Designing a nanobody against a PqqD family protein

The target is a PqqD family protein from Bradyrhizobium sp., possibly a single domain of it. The site considered here consists of helical surfaces and a loop running between two helices.

Target sequence: MPRSDQTPIQRRGFQLEKLDGETLLYRHSVKKLIYLNQSADAVWGLCDGQRTVQEIIEILVGAYPEAADIVAADVHEALDNLVREGALRMTDHPGQTQSGQNGSSAKA

Starting nanobody (VHH) sequence: QVQLQESGGGLVQAGGSLRLSCAASGNTSSIIISGWYRQAPGKEREFVAGIYGSKTSYADSVKGRFTISRDNAKNTVYLQMNSLKPEDTAVYYCAAYDLESSAWYWGQGTQVTVSS

Modelled complex:
């Protein structure tokens, strides 16, 4: 579903928790819990609104050069699942962030 | 600061087995242990095995003899090495990747020596 030229961005309200070697996304307001395996956790961490899907794939291929052919499919599957679960949104405008406060105006 | 600790190397006769472990400690929130590499004297470091999510990948020279796995207790990756050959003699390194800095981290390595 997500295209390689789109930019994924984390939606607000999820807390990332580590428990017994597993990573969980929890949104308290709706009591939503999403389990992330190691690769989905890595994908989630790269969805900061600054990188296209293709750029995320390239970063992960760098970490797993001998598995490059399966990385792209796994990234697309993880993104599709996270969008379906309401944890990500996709944008066509790189550099946009929904989770980011504009920190320059909020400095103490 | 992230530290990688390999263990489990040693001297073994051909046909034997060893199990290597790689554990990460420190602040590991953006760190992935991606797999194992090895370097024999006079050769370049080469890929041995990788683990990505539930998928595994192996160099052709070790397929069917080596198995990589990850412990869900987190930050520990294993390499089970069976049917060892003298050609497997090398220093084995685990590799981790920092997603935020795009930097590789390597352990100190563990020596595996397979005698005929």
């Amino acid at each position: 579903m997500p295209r390689s030229d789109q930019t994924p961005i984390q939606r607000r309200g999820f807390q990332l928790e580590k428990l017994d070697g597993e990573t969980l996304l929890y949104r308290h307001s709706v009591k939503k819990l999403i389990y992330l395996n190691q690769s989905a956790d890595a994908v989630w961490g790269l969805c900061d609104g600054q990188r296209t899907v293709q750029e995320i794939i390239e970063i992960l291929v760098g970490a797993y050069p001998e598995a490059a052919d399966i990385v792209a499919a796994d990234v697309h599957e993880a993104l599709d699942n996270l969008v379906r679960e309401g944890a990500l949104r996709m944008t066509d405008h790189p550099g946009q962030t929904q989770s980011g406060q504009n920190g320059s105006s909020a400095k103490a | 600061q992230v530290q990688l600790q390999e263990s489990g190397g040693g001297l073994v006769q051909a046909g034997g087995s060893l199990r290597l472990s790689c554990a990460a400690s420190g602040n590991t929130s953006s760190i992935i242990i991606s797999g194992w590499y090895r370097q024999a004297p006079g050769k370049e470091r080469e890929f041995v095995a990788g683990i990505y999510g539930s998928k595994t990948s192996y160099a052709d020279s070790v397929k069917g003899r080596f198995t990589i796995s990850r412990d869900n207790a987190k930050n520990t990756v294993y390499l089970q090495m069976n049917s060892l050959k003298p050609e497997d003699t090398a220093v084995y390194y685990c590799a981790a990747y920092d997603l935020e800095s795009s930097a590789w981290y390597w352990g100190q390595g563990t020596q595996v020596t397979v005698s005929s």

Nothing here has been measured in a laboratory: all structures and effects on binding are computed. Residues are numbered sequentially along each chain, without an antibody numbering scheme. Every mutant is made from the baseline, the best binder so far. At first this is the starting nanobody, which the model cannot place reliably on the target.

1. What happens if the binder takes I to Q at position 32, S to F at position 34, I to H at position 51 and Y to T at position 97? Prediction: the mutant is disfavored by the calculation. The changes span all three binding loops, or CDRs, but neither design has a dependable placement, so contacts cannot explain the result. The baseline stays.

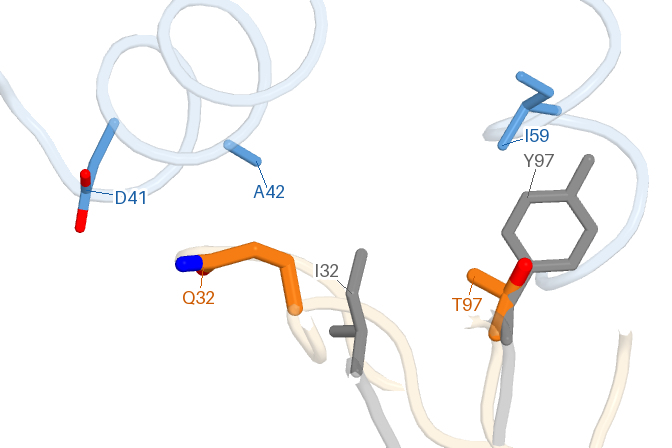
I to Q at position 32 and Y to T at position 97 near target D41, A42 and I59, with the old binder laid onto the new pose, old side chains gray, new ones orange and target residues blue. These views use one predicted model apiece and draw its polar contacts as dashes; the text counts only contacts that most of the models share.

2. What about Y to W at position 52 and G to T at position 53 in CDR2, with Y to T at position 97 in CDR3? Prediction: the modelled interface improves. A defined complex appears, in which binder W52 lies against target S39, L60, Y64 and V71 and hydrogen-bonds to D74. Tryptophan plausibly suits this mixed surface because it offers both a broad ring and an NH donor. Binder T53 meets target N37 and hydrogen-bonds to Q38 and S39, while binder T97 rests on target A63. The changes share the credit, and this mutant becomes the baseline.

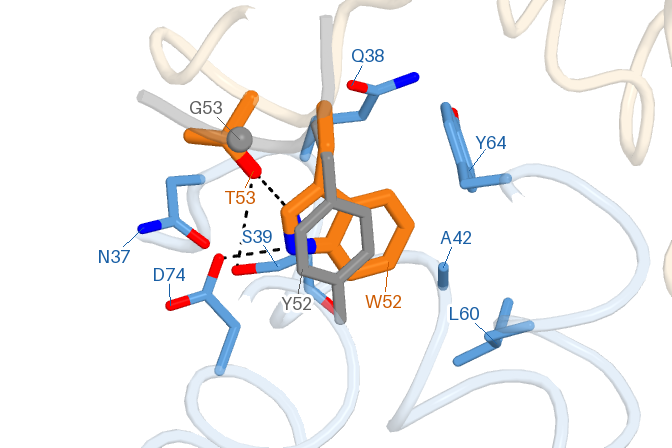
Y to W at position 52 and G to T at position 53, with target Q38, S39, L60, Y64 and D74.

3. How does the binder respond to I to M at position 51, K to H at position 55 and L to I at position 99? Prediction: computed affinity is essentially unchanged. Binder position 51 goes from grazing target Y64 to a backbone hydrogen bond with it, and position 55 still touches target I70. Binder I99 keeps leucine's contact with target L60 and adds L46 and I59. The extra contacts bring no clear gain, and the changes are not kept.

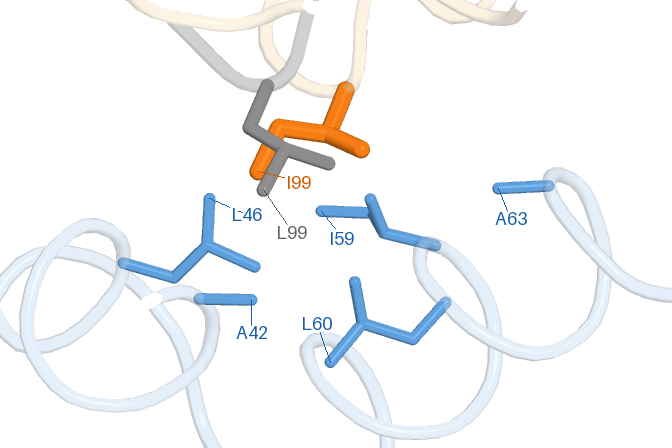
L to I at position 99 beside target L46, I59 and L60.

4. What follows from I to E at position 32, T to I at position 53 and L to N at position 99? Prediction: the set is predicted to weaken binding greatly, and the binder's placement becomes uncertain. In the baseline, I32 touches target Q38 and Y64, and L99 touches target L60. Making those binder side chains polar may cost hydrophobic contact, while isoleucine at 53 lacks the hydroxyl that bonds to target S39.

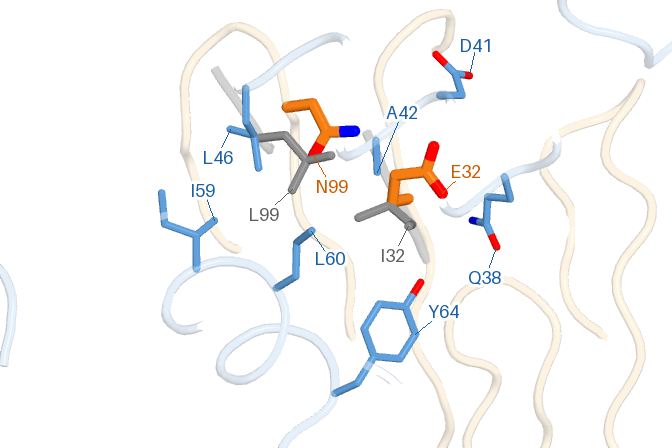
L to N at position 99 and I to E at position 32, laid onto the baseline pose near target Q38, L60 and Y64.

5. What does W to N at position 52 do alone? Prediction: modelled affinity decreases sharply, and no reliable complex remains. Asparagine can donate a hydrogen bond, but it is probably too small to span target S39, L60, Y64, V71 and D74 as tryptophan does. W52 stays in the binder.

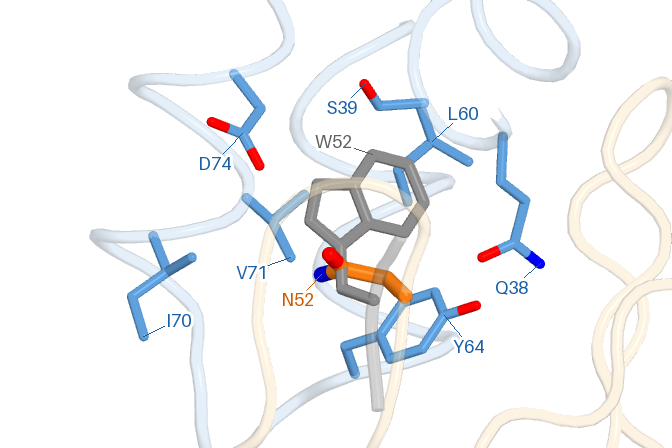
W to N at position 52, laid onto the baseline pose among target S39, L60, Y64, V71 and D74.

6. And L to F at position 99 alone? Prediction: this change is predicted to weaken binding. Binder L99 leans on target L60, whereas the mutant cannot be placed with confidence. Both side chains are hydrophobic, and the contacts do not reveal why phenylalanine fares worse on this baseline.

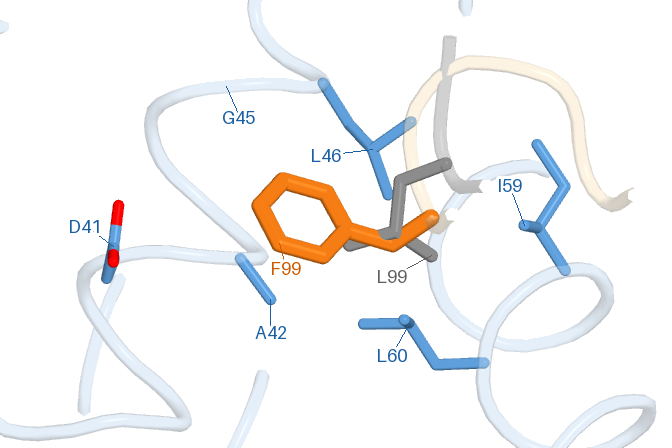
L to F at position 99 near target A42, L46, I59 and L60.

7. Where do S to I at position 34, I to V at position 51 and T to S at position 53 lead? Prediction: the calculation strongly disfavors the mutant and finds no settled orientation. Binder S34 hydrogen-bonds to the backbone of target A63, which an isoleucine side chain cannot do. The other changes each remove a carbon, where the binder grazes target Y64 and where it meets target N37, Q38 and S39. Any of these could contribute.

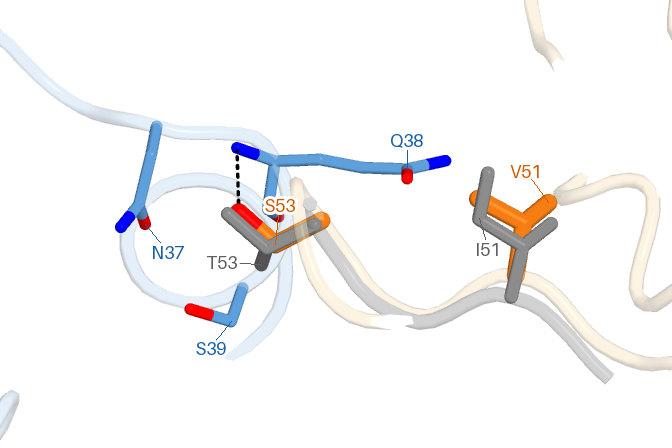
T to S at position 53 and I to V at position 51, with target N37, Q38 and S39.

8. What comes of I to N at position 33, G to N at position 50, S to K at position 57 and W to N at position 104? Prediction: computed affinity increases greatly. The binder shifts on the target. In CDR1, where I33 only brushes target Y64, N33 lies against it and hydrogen-bonds to the target backbone at L60 and V61. In CDR2, N50 reaches target Y64, where glycine has no steady contact. Binder K57 replaces serine's faint touch on target E66 with a bond to its backbone, contact with A67 and a salt bridge to D69. In CDR3, N104 trades tryptophan's contact with target P65 for G62 and A63, bonding to the A63 backbone.

Elsewhere, binder G35 gains a backbone hydrogen bond to target Y64, and binder Y37 touches that tyrosine and bonds to the target A63 backbone. Binder I32 and S34 lose their close contact with Y64, and S34 loses its bond to A63. Small amides seem well suited to the target's exposed backbone, though no change is isolated. All four enter the baseline.

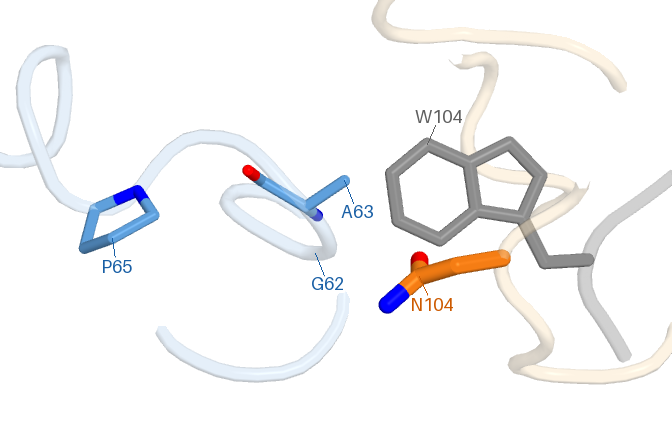
W to N at position 104 beside target G62, A63 and P65.

9. What if the starting residues return through T to G at position 53, K to S at position 57 and T to Y at position 97? Prediction: the modelled interface deteriorates severely. Binder G53 merely skims target Q38, where threonine rests on Q38 and S39. Binder S57 loses the salt bridge to target D69 and the bond to E66. Binder Y97 touches target I59 and G62 but lacks threonine's bond to the A63 backbone. The lost polar contacts are a likely cause, and the baseline stands.

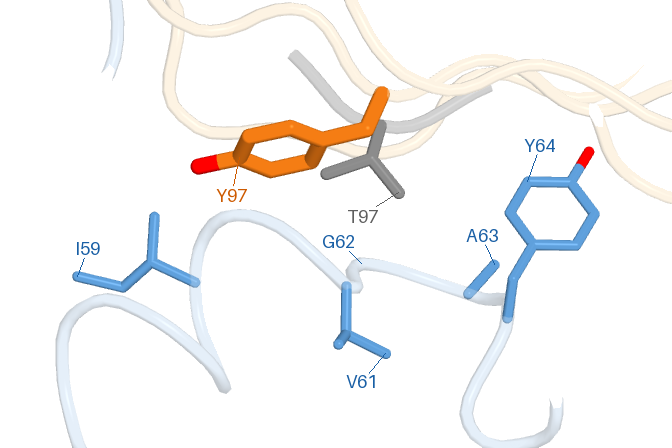
T to Y at position 97 near target I59, G62 and A63.

10. How do N to A at position 33, G to S at position 35 and K to R at position 57 fare? Prediction: expected binding is much reduced, with no trustworthy placement. Alanine cannot reproduce the side-chain bonds from binder N33 to target L60 and V61, and serine may crowd the spot where binder G35 bonds to target Y64. Arginine retains the positive charge that pairs with target D69, but its own effect is unknown.

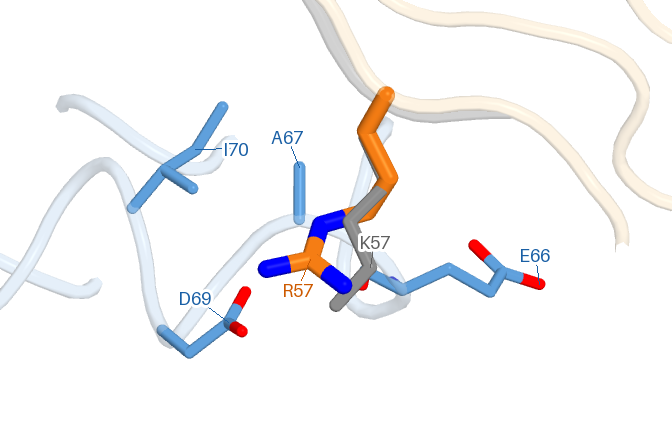
K to R at position 57, laid onto the baseline pose near target E66, A67 and D69.

11. What is the effect of S to G at position 54? Prediction: modelled binding stays about the same. This CDR2 serine has no lasting contact, and glycine only grazes target Q38, so the side chain appears to contribute little. The baseline keeps serine.

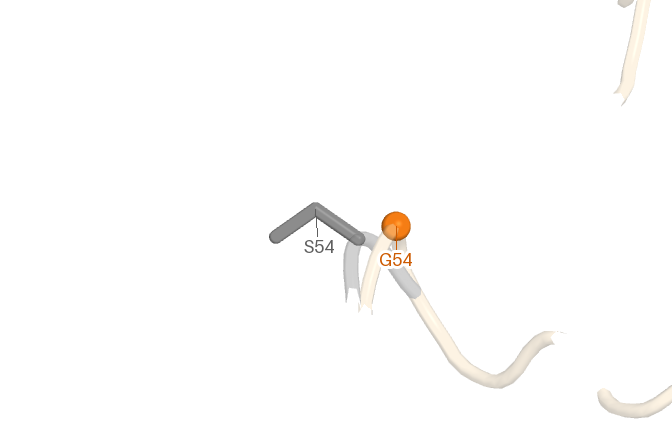
S to G at position 54, with no target residue close enough to draw.

12. What should we expect from W to I at position 52, T to Y at position 53 and A to I at position 95? Prediction: computed affinity falls steeply, and the complex is no longer well defined. Isoleucine lacks the ring and NH with which binder W52 covers target L60, I70 and V71 and bonds to D74. Larger residues may also fit poorly where binder T53 meets target Q38 and S39, and where binder A95 meets target Y64.

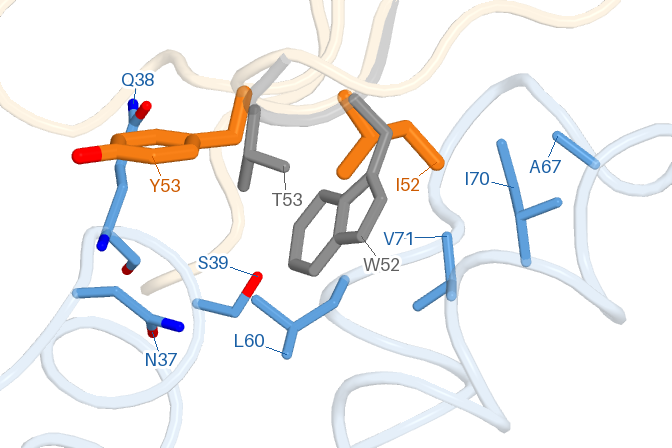
W to I at position 52 and T to Y at position 53, laid onto the baseline pose near target Q38, S39, L60, I70 and V71.

13. How about S to E at position 34, G to F at position 35, A to I at position 96 and L to G at position 99? Prediction: the mutant is heavily disfavored by the calculation, which cannot position it reliably. The first three changes add bulk around target Y64, possibly obstructing its bond with the binder backbone at 35. The fourth removes the side chain that now covers target A42 and L46.

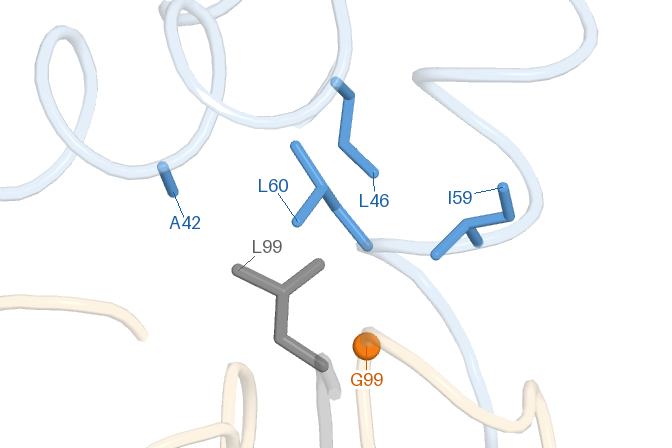
L to G at position 99, laid onto the baseline pose near target A42, L46, I59 and L60.

14. What results from S to F at position 34, T to D at position 56, K to E at position 57 and L to F at position 99? Prediction: together they are expected to weaken binding substantially, and no convincing arrangement emerges. Binder K57 pairs with target D69, so acids at 56 and 57 may be repelled by D69 and nearby E66. The roles of the phenylalanines, at positions facing target Y64 and target A42 and L46, cannot be separated out.

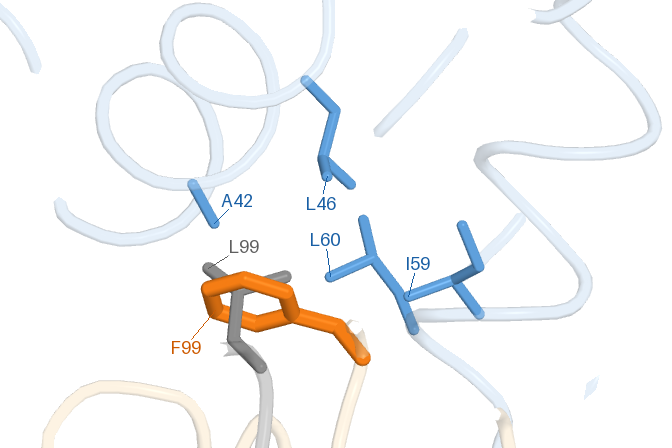
L to F at position 99, overlaid on the baseline pose beside target A42, L46, I59 and L60.

15. What do N to L at position 50, A to W at position 95 and T to S at position 97 bring? Prediction: the modelled interface deteriorates greatly. Binder position 50 moves from target Y64 to E66 and A67. Binder W95 still touches Y64 but loses the backbone bond, and binder S97 lacks the bond to target A63. Hydrogen bonds from binder G35 and Y37 also vanish, as does N33's contact with Y64. New contacts, from binder L99 to target L60 and binder N104 to Y64, do not compensate. The added bulk may disturb the close fit around the target loop.

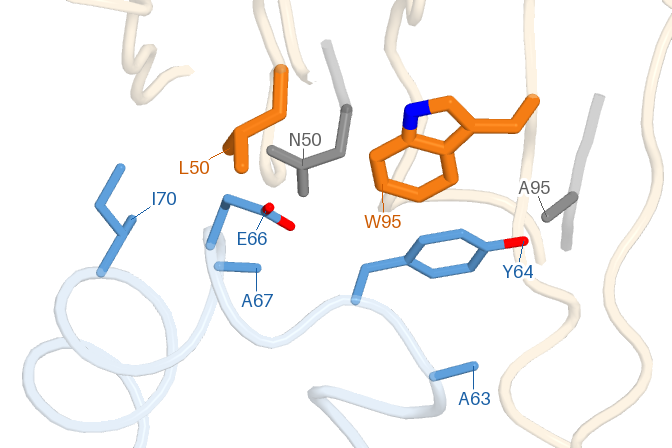
N to L at position 50 and A to W at position 95 near target A63, Y64, E66 and A67.

16. What does L to Y at position 99 do by itself? Prediction: it is predicted to strengthen binding. Tyrosine keeps leucine's contacts with target A42 and L46 and also reaches L60, although binder K57 loses its bond to the target E66 backbone. Fuller coverage of this hydrophobic patch may explain the gain. A ring is no guarantee, since phenylalanine is disfavored in mutant 6, and either the hydroxyl or the shifted pose could make the difference. Y99 joins the baseline.

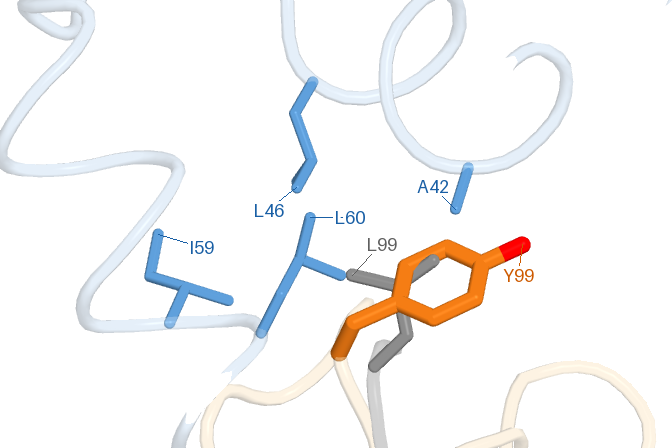
L to Y at position 99 with target A42, L46, I59 and L60.

17. What happens with I to V at position 32, A to L at position 95, Y to N at position 99 and N to D at position 104? Prediction: computed binding is greatly reduced, and the placement becomes unreliable. The binder loses its ring over target A42, L46 and L60, and aspartate cannot donate a side-chain hydrogen bond to the target A63 backbone as asparagine can. Less bulk against target Q38 and more against Y64 may matter too. These changes are dropped.

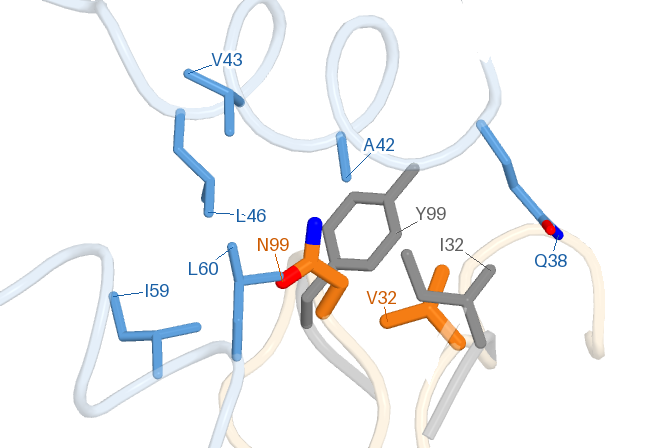
Y to N at position 99 and I to V at position 32, laid onto the baseline pose near target Q38, A42, L46 and L60.

The best design is mutant 16, which also carries the changes of mutants 2 and 8. Its predicted binding is greatly improved over the start, and its interface is modelled with confidence.

Final sequence: QVQLQESGGGLVQAGGSLRLSCAASGNTSSIINSGWYRQAPGKEREFVANIWTSKTKYADSVKGRFTISRDNAKNTVYLQMNSLKPEDTAVYYCAATDYESSANYWGQGTQVTVSS

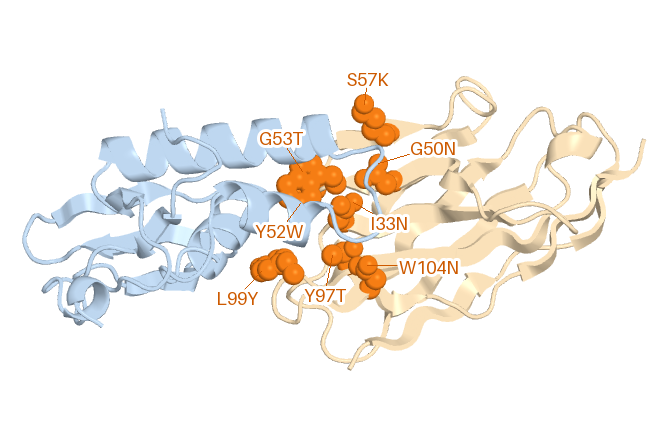
The whole final complex, with the target pale blue, the binder pale orange and side chains that differ from the start as orange spheres.

What, then, does this target want from a binder? The predictions favor a close, hydrogen-bonded fit around the target loop bearing Y64. Compact polar side chains, binder N33, T97 and N104, bond to the target backbone, while binder G35 and A95 bond to Y64 through their own backbones. Binder N50 and the framework residues Y37 and F47 also surround that tyrosine.

Against the helices, the predictions favor binder W52, which covers nonpolar surface and bonds to target D74, and binder Y99, which covers target A42, L46 and L60. These two preferences are supported by single changes, whereas the others are inferred from contacts and grouped changes. Binder I32 and T53 rest against target Q38, and binder K55 and K57 supply positive charges for target D74 and D69, respectively.

The calculation disfavors binders that shrink 52 or 99, put phenylalanine at 99, add bulk at 35 or 95, replace threonine at 53 or 97, remove the hydrogen-bond donors at 33 or 104, or bring acids to 56 and 57.